Stepwise substitutions in a nanobody against RuvC

The target was RuvC from Bacillota, an endonuclease that resolves Holliday junctions in DNA. The site lay along an exposed β-strand and a neighbouring helix, offering both backbone hydrogen bonds and hydrophobic surface. All structures and changes in binding described here were computed, and none was measured. Residues are numbered sequentially along each chain, without an antibody numbering scheme.

Target sequence: MRILGIDPGYATTGFGILEAGRGSVQLLNYGTITTPTALTFPERLVVLYDDMVQLIETVKPDAVAVEELFWGHNVTTGIGVSHGRGVILLAICKSGAPLFEYTPNQVKQAVVGYGGADKHQVMEMTRRILKMEKVARPDDAADAIAIALCHARSSTSLLAQKGYR

Starting nanobody: QVQLVESGGGLVQAGGSLRLSCAASGYTYSINAIGWFRQAPGKEREGVAAMEWFGSDTLYADSVKGRFTISRDKGKNTVYLQMDSLKPEDTATYYCAALTVLSGGRLKEHWGQGTQVTVSS

Computed backbone of the complex, before any changes:
Amino acid sequence: MRILGIDPGYATTGFGILEAGRGSVQLLNYGTITTPTALTFPERLVVLYDDMVQLIETVKPDAVAVEELFWGHNVTTGIGVSHGRGVILLAICKSGAPLFEYTPNQVKQAVVGYGGADKHQVMEMTRRILKMEKVARPDDAADAIAIALCHARSSTSLLAQKGYR
Amino acid sequence: QVQLVESGGGLVQAGGSLRLSCAASGYTYSINAIGWFRQAPGKEREGVAAMEWFGSDTLYADSVKGRFTISRDKGKNTVYLQMDSLKPEDTATYYCAALTVLSGGRLKEHWGQGTQVTVSS
Repeated sequence: MRILGIDPGYATTGFGILEAGRGSVQLLNYGTITTPTALTFPERLVVLYDDMVQLIETVKPDAVAVEELFWGHNVTTGIGVSHGRGVILLAICKSGAPLFEYTPNQVKQAVVGYGGADKHQVMEMTRRILKMEKVARPDDAADAIAIALCHARSSTSLLAQKGYR
Repeated sequence: QVQLVESGGGLVQAGGSLRLSCAASGYTYSINAIGWFRQAPGKEREGVAAMEWFGSDTLYADSVKGRFTISRDKGKNTVYLQMDSLKPEDTATYYCAALTVLSGGRLKEHWGQGTQVTVSS
């Protein structure tokens, strides 16, 4: 089962690609999609959309896992991330790939076993599970890998693979 | 396994243009970055241009900035180097190279066999 994890943004979006089998998980690729600062905000959203479409078409994931936004007081960063996330969700839905959303606490619980884990604990456990020599960089890519790993470890992965809950 | 095949080299007069192509095949979902390097006789191999496989970020050597453009054809897994305003100093063997992600996050280099570009004055 090929899983594409996405850490949404408009300036920088993280992605991680895993191959999950019975009792195993393998890192296939990771990185970021960045949008040029020289472009207007709407033009950056077009770049983000087009790059997301290309990523999905090349990877052909069986599932796309995306982190949910928190409801909160994160006004300045939250507005831009919300627009980027909307564009990302549009690209996933138009592709027909099964979409799954996870809260930060669900990611922490699935990777570390504790919903109150800090970011360092999640990154280190992700590194250990995937047998990586170093924690992935930049942080957006590392977060996306953890989101993909969350989906791979979810007890409902086979049902979620078909887009049912 | 990723394979890279270059094409489009040749002889051109100074001030002219060429477009190099690099066709990638195999496990292209594992490609993280791809680019062009060149080596003139008696000189060290140098980077020319590079880009993210799944993104829009590009990087150019100062010596080619504004004259050369790296791009890709998303539908064909093909990367191009458009070389404009060519100079005799651009004469070299041009190589396509890719970085792929291995299990555990290490990067592996893949190289094409190269294509000759000769710029006459």

In the starting model, the backbone of CDR1 residues Y29, S30 and I31 hydrogen-bonded to target N29, and binder N32 bonded to the backbone of target Y30. In CDR2, F54 rested against target F15, L55 and T58, while S56 bonded to target D51. Framework K74 formed a salt bridge with the same aspartate, and V101 in CDR3 covered target L28, N29 and Y30. Each step changed one residue in the reference, the best design up to that point.

The first step, S30G, lowered predicted affinity relative to the starting design. Serine had made a backbone hydrogen bond to target N29, whereas the glycine variant had no reliable pose. Glycine can make the same bond, so its flexibility may have left CDR1 less well organized.

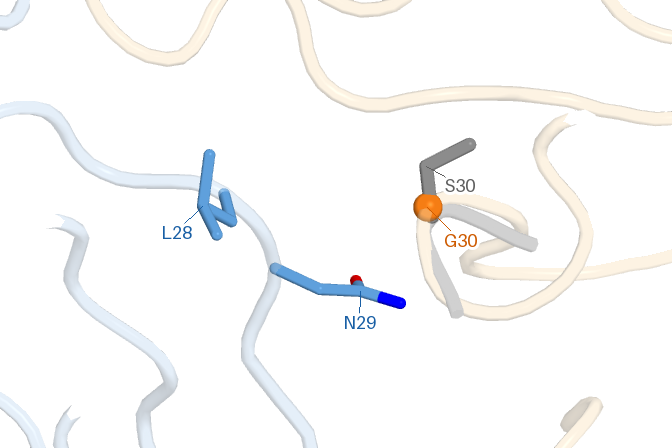
S30G beside target L28 and N29, with the old side chain gray, the new one orange and target residues blue. Dashes in these pictures mark polar contacts in a single prediction; the discussion ignores those that don't recur across predictions.

Substitution R106T, in CDR3, was predicted to outperform the reference. Arginine had only grazed target E133, while threonine packed against it. Binder G104 gained a backbone-to-backbone hydrogen bond with E133, and V101 reached target L27. The shorter side chain probably let the loop settle closer, which mattered more than a charge that had formed no salt bridge. R106T was carried forward.

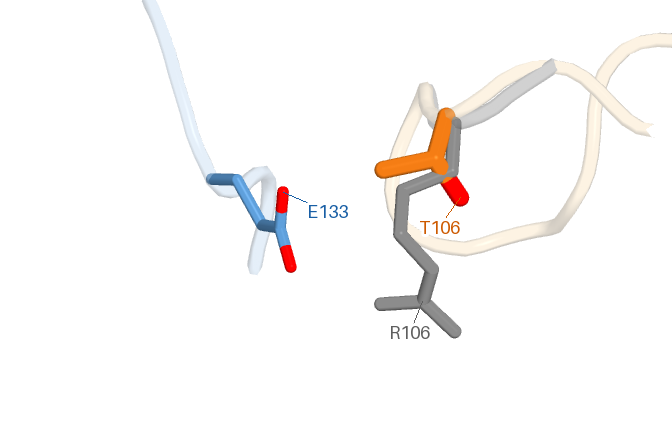
R106T beside target E133.

In the S30P variant, predicted recognition of the target was far poorer than in the reference. Where serine had bonded to target N29, proline left the binder without a dependable placement. Its ring restricts the backbone and removes the amide hydrogen, either of which could disturb a segment that binds through its main chain.

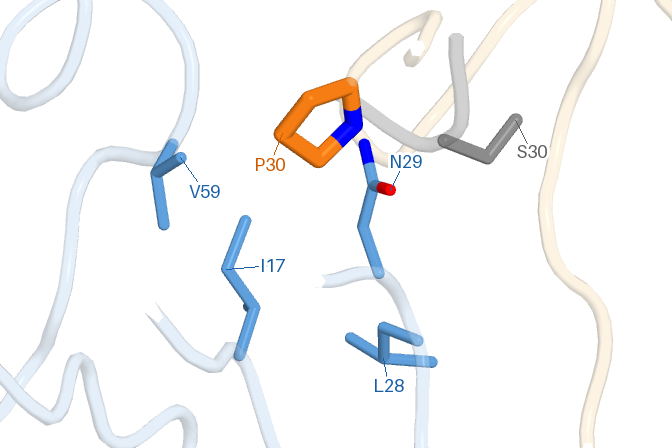
S30P laid onto the earlier design's pose, with target I17, L28, N29 and V59.

With G105N, in CDR3, modelled affinity fell sharply. Glycine had lightly touched target L27 and Y30, and the variant could not be positioned with confidence. Glycine permits turns that other residues adopt less easily, but no contacts were available to test that explanation.

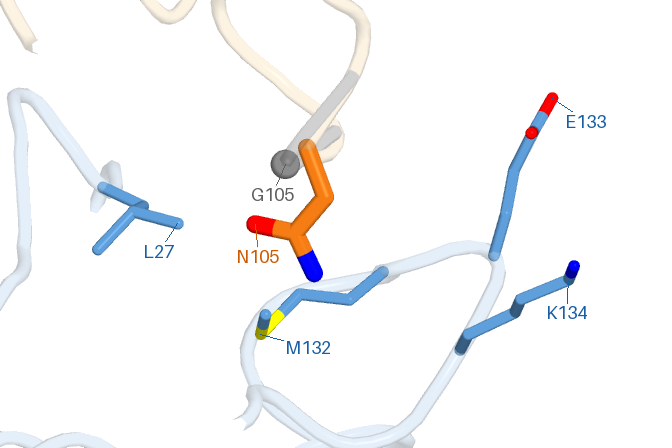
G105N laid onto the earlier design's pose, with target L27, M132, E133 and K134.

The CDR2 substitution E52K came out ahead of the reference in predicted binding. Glutamate had hydrogen-bonded to target T32; lysine kept a bond to that residue and added one to its backbone. Binder D57 also gained a bond to target T34, although binder Y29 lost contact with target V59. Lysine can donate a hydrogen bond to a backbone carbonyl, as glutamate ordinarily cannot, which plausibly explains the gain. The reference became E52K/R106T.

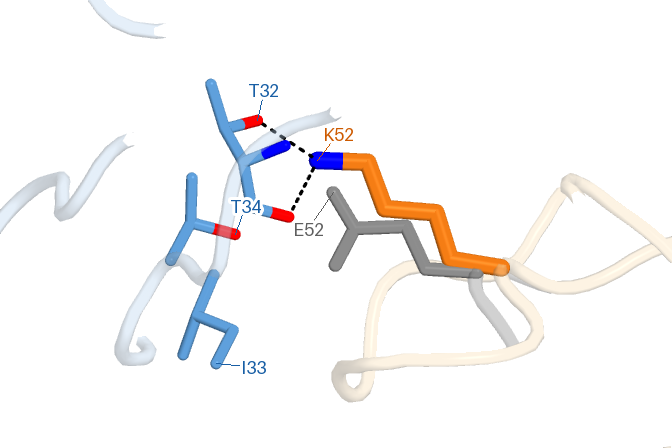
E52K beside target T32, I33 and T34.

For G105R, computed recognition was much poorer than for the reference. Arginine replaced the glycine's light contacts with no stable contact of its own, and binder G104 lost its backbone bond to target E133. The long side chain apparently disturbed the loop and supplied nothing in return.

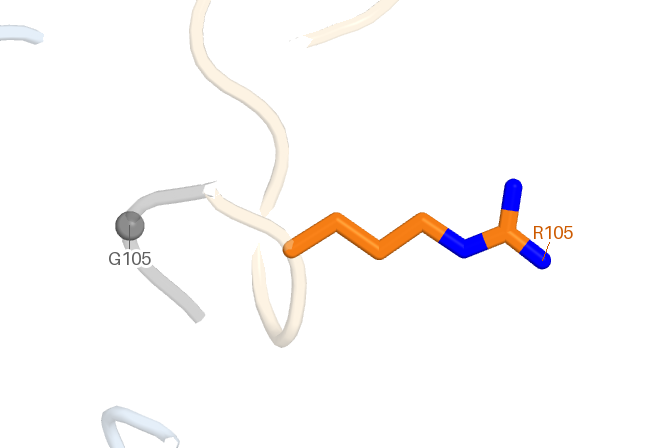
G105R, with the old binder laid onto the new pose and no target residue close enough to draw.

Next, N32W in CDR1 reduced predicted affinity. Asparagine had bonded to the backbone of target Y30, but tryptophan only skimmed target N29 and Y30. Binder K52 also lost its bond to the backbone of target T32. A small polar group seemed to suit this strand better than a bulky ring with nowhere to bury itself.

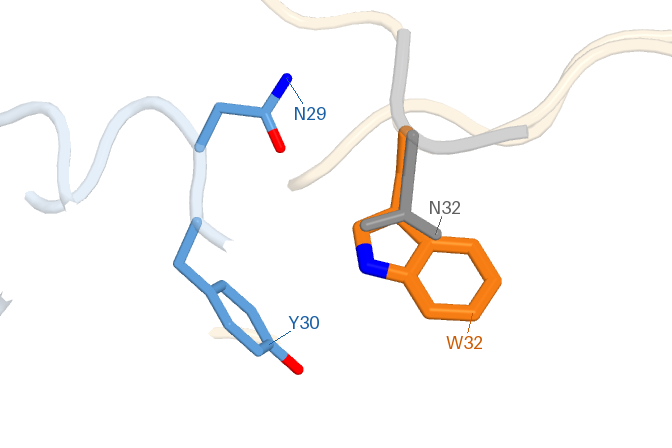
N32W beside target N29 and Y30.

G105N, tried again now that the reference carried K52, roughly matched it in predicted binding. In place of glycine's glancing contacts, asparagine packed against target Y30 and M132 and bonded to the backbone of target E133 and K134. Binder K74, however, lost the salt bridge it made in the reference with target D50. Gains and losses may have cancelled, and glycine stayed. The contrast with the earlier attempt could reflect the changed background or uncertainty in the modelling.

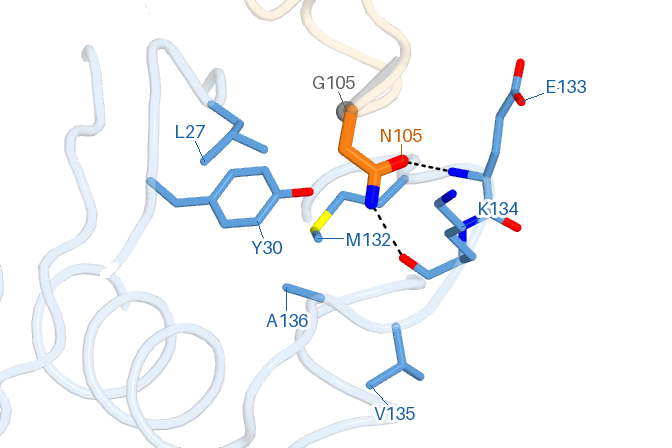
G105N beside target L27, Y30 and M132 through A136.

In the G105D variant, modelled recognition was weaker than in the reference. Unlike glycine, aspartate lay against target M132 and bonded to the backbone of target E133, and binder Y29 regained target V59. But V101 lost target Y30, and both G104 and T106 lost their hold on target E133. A negative charge near that glutamate may have helped to unseat CDR3.

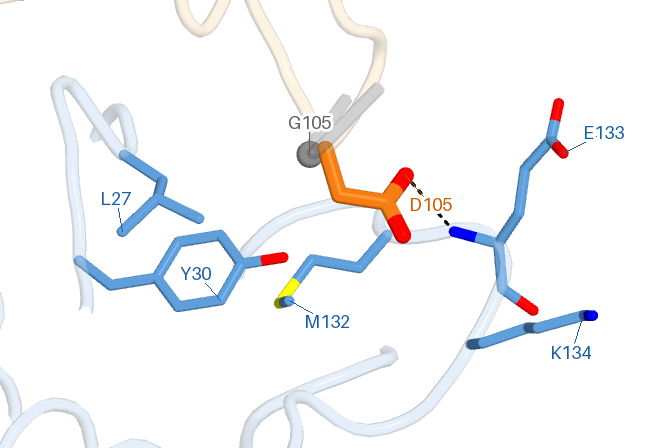
G105D beside target L27, Y30, M132, E133 and K134.

In CDR2, F54K cut predicted affinity steeply. Phenylalanine had sat against target F15, L55 and T58, while the lysine variant yielded no trustworthy pose. A charged side chain was probably a poor replacement for an aromatic ring on this largely hydrophobic patch.

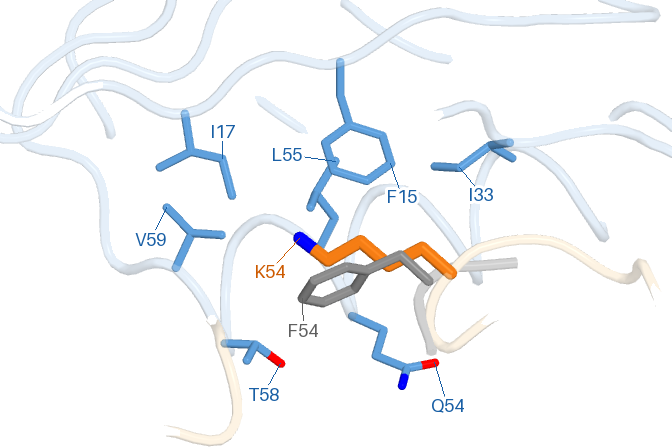
F54K laid onto the earlier design's pose, with target residues including F15, L55 and T58.

The adjacent substitution G55R was predicted to fall far short of the reference. Glycine had made only marginal contact with target D51. Although arginine could in principle pair with that aspartate, no convincing complex emerged. The loop may need glycine's small size or backbone freedom to present F54.

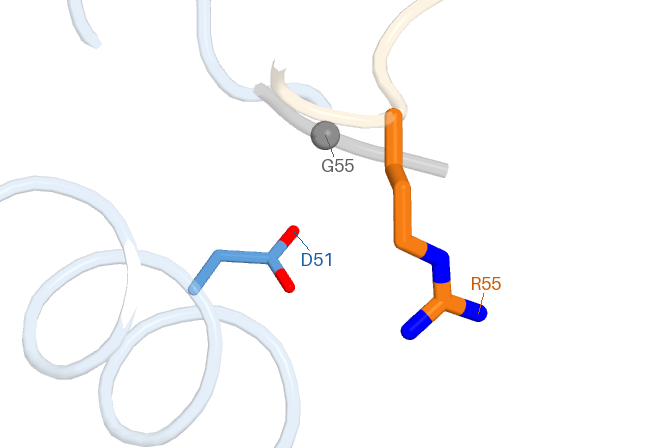
G55R beside target D51.

With G105I, computed recognition was poorer than in the reference. Isoleucine went well beyond glycine's light touch, packing against target Y30, M132, K134 and A136, and binder N32 gained a bond to target N29. Yet G104 lost its backbone bond to target E133, and K74 lost its packing and salt bridge with target D50. The added hydrophobic contact apparently did not repay these losses.

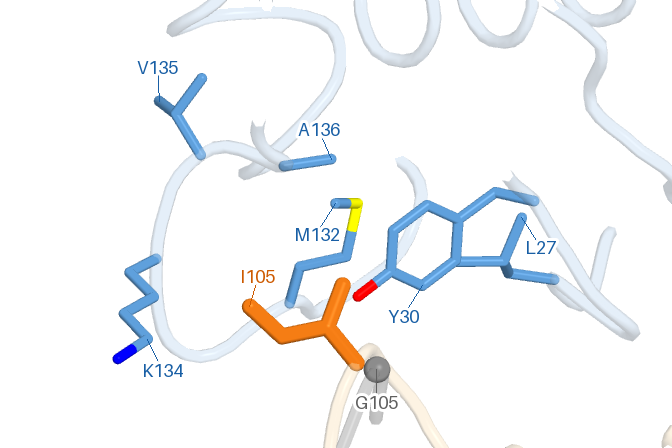
G105I beside target L27, Y30, M132, K134, V135 and A136.

Back in CDR1, Y29N lowered expected affinity. The new asparagine kept the backbone bond to target N29 but lacked the tyrosine's packing against target R2 and L28. Binder F54 picked up target I17 and V59, while K74 parted from target D50. The ring thus seemed to contribute something the backbone bond alone could not.

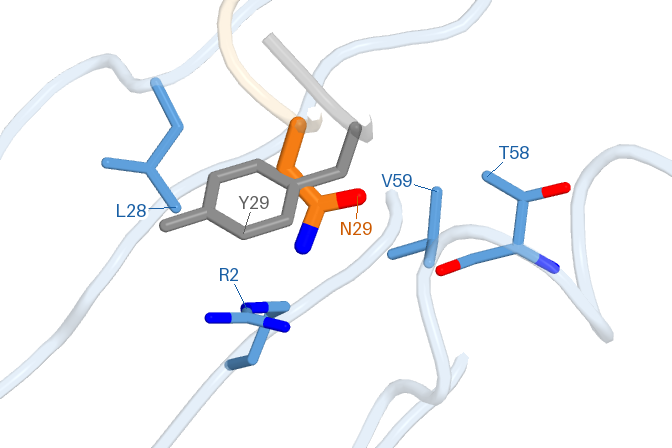
Y29N beside target R2, L28, T58 and V59.

Substitution F54N underperformed the reference by a wide predicted margin. The ring's contacts with target F15, L55 and T58 again gave way to an uncertain pose. Since neutral asparagine fared as poorly as lysine, the likely common cause was loss of the large hydrophobic side chain.

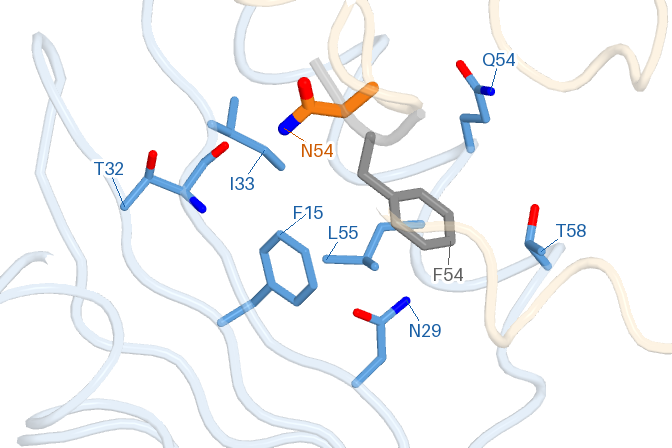
F54N laid onto the earlier design's pose, with target residues including F15, L55 and T58.

In the S30L variant, predicted recognition improved over the reference. By this stage serine only brushed target L28 and N29. Leucine packed against the former and made a backbone bond to the latter, and binder N32 also bonded to target N29, although K74 lost packing with target D50. Leucine probably added hydrophobic contact while keeping the ordinary backbone behaviour that glycine and proline lack. S30L joined the reference.

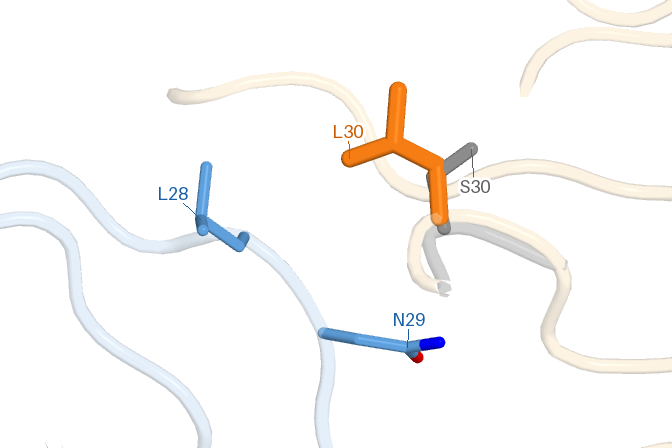
S30L beside target L28 and N29.

With L102M, in CDR3, predicted affinity was essentially unchanged. Leucine and methionine each made only faint contact with target L27, so the exchange had little to act on. Leucine was retained.

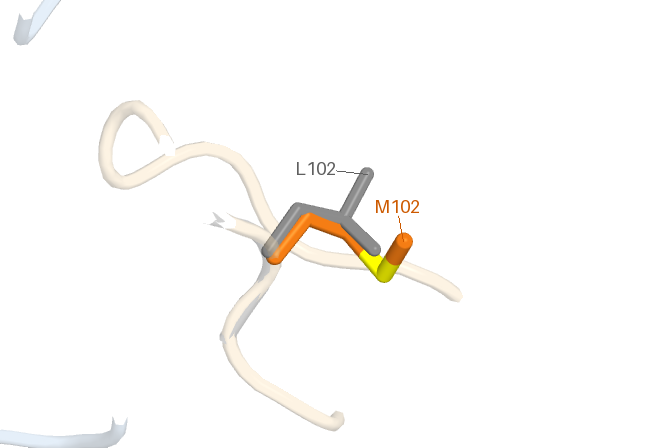
L102M, with no target residue close enough to draw.

The best design overall was S30L/E52K/R106T. It was predicted to bind far better than the starting nanobody, with moderate confidence in the modelled interface.

Final nanobody: QVQLVESGGGLVQAGGSLRLSCAASGYTYLINAIGWFRQAPGKEREGVAAMKWFGSDTLYADSVKGRFTISRDKGKNTVYLQMDSLKPEDTATYYCAALTVLSGGTLKEHWGQGTQVTVSS

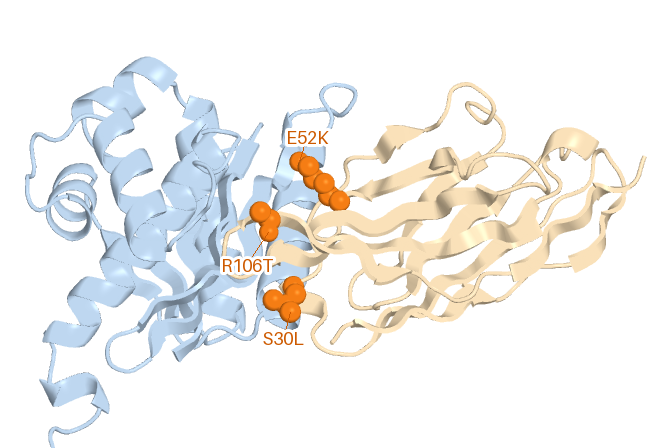
The final complex, with the target pale blue, the binder pale orange and the side chains at S30L, E52K and R106T as orange spheres.

For this target, the predictions favored a binder that follows the exposed strand with hydrogen bonds and covers the hydrophobic surface beside it. In CDR1, that meant backbone bonds from positions 29 to 31 to target N29, an aromatic ring at 29 against target R2 and L28, leucine at 30 against target L28, and a small polar residue at 32 for the backbone of target Y30. In CDR2, they favored lysine at 52 as a donor to target T32, phenylalanine at 54 on target F15, L55 and T58, and glycine at 55. In CDR3, V101 covered target L27 through Y30, and compact threonine at 106 accompanied a backbone bond from G104 to target E133.

The predictions argued against glycine or proline at binder position 30, tryptophan at 32, asparagine at 29, polar or charged replacements at 54, and arginine at 55. Nothing tried at 105 bettered glycine, and all three replacements that lost the G104 backbone bond were predicted to bind less well, even when they made new contacts of their own.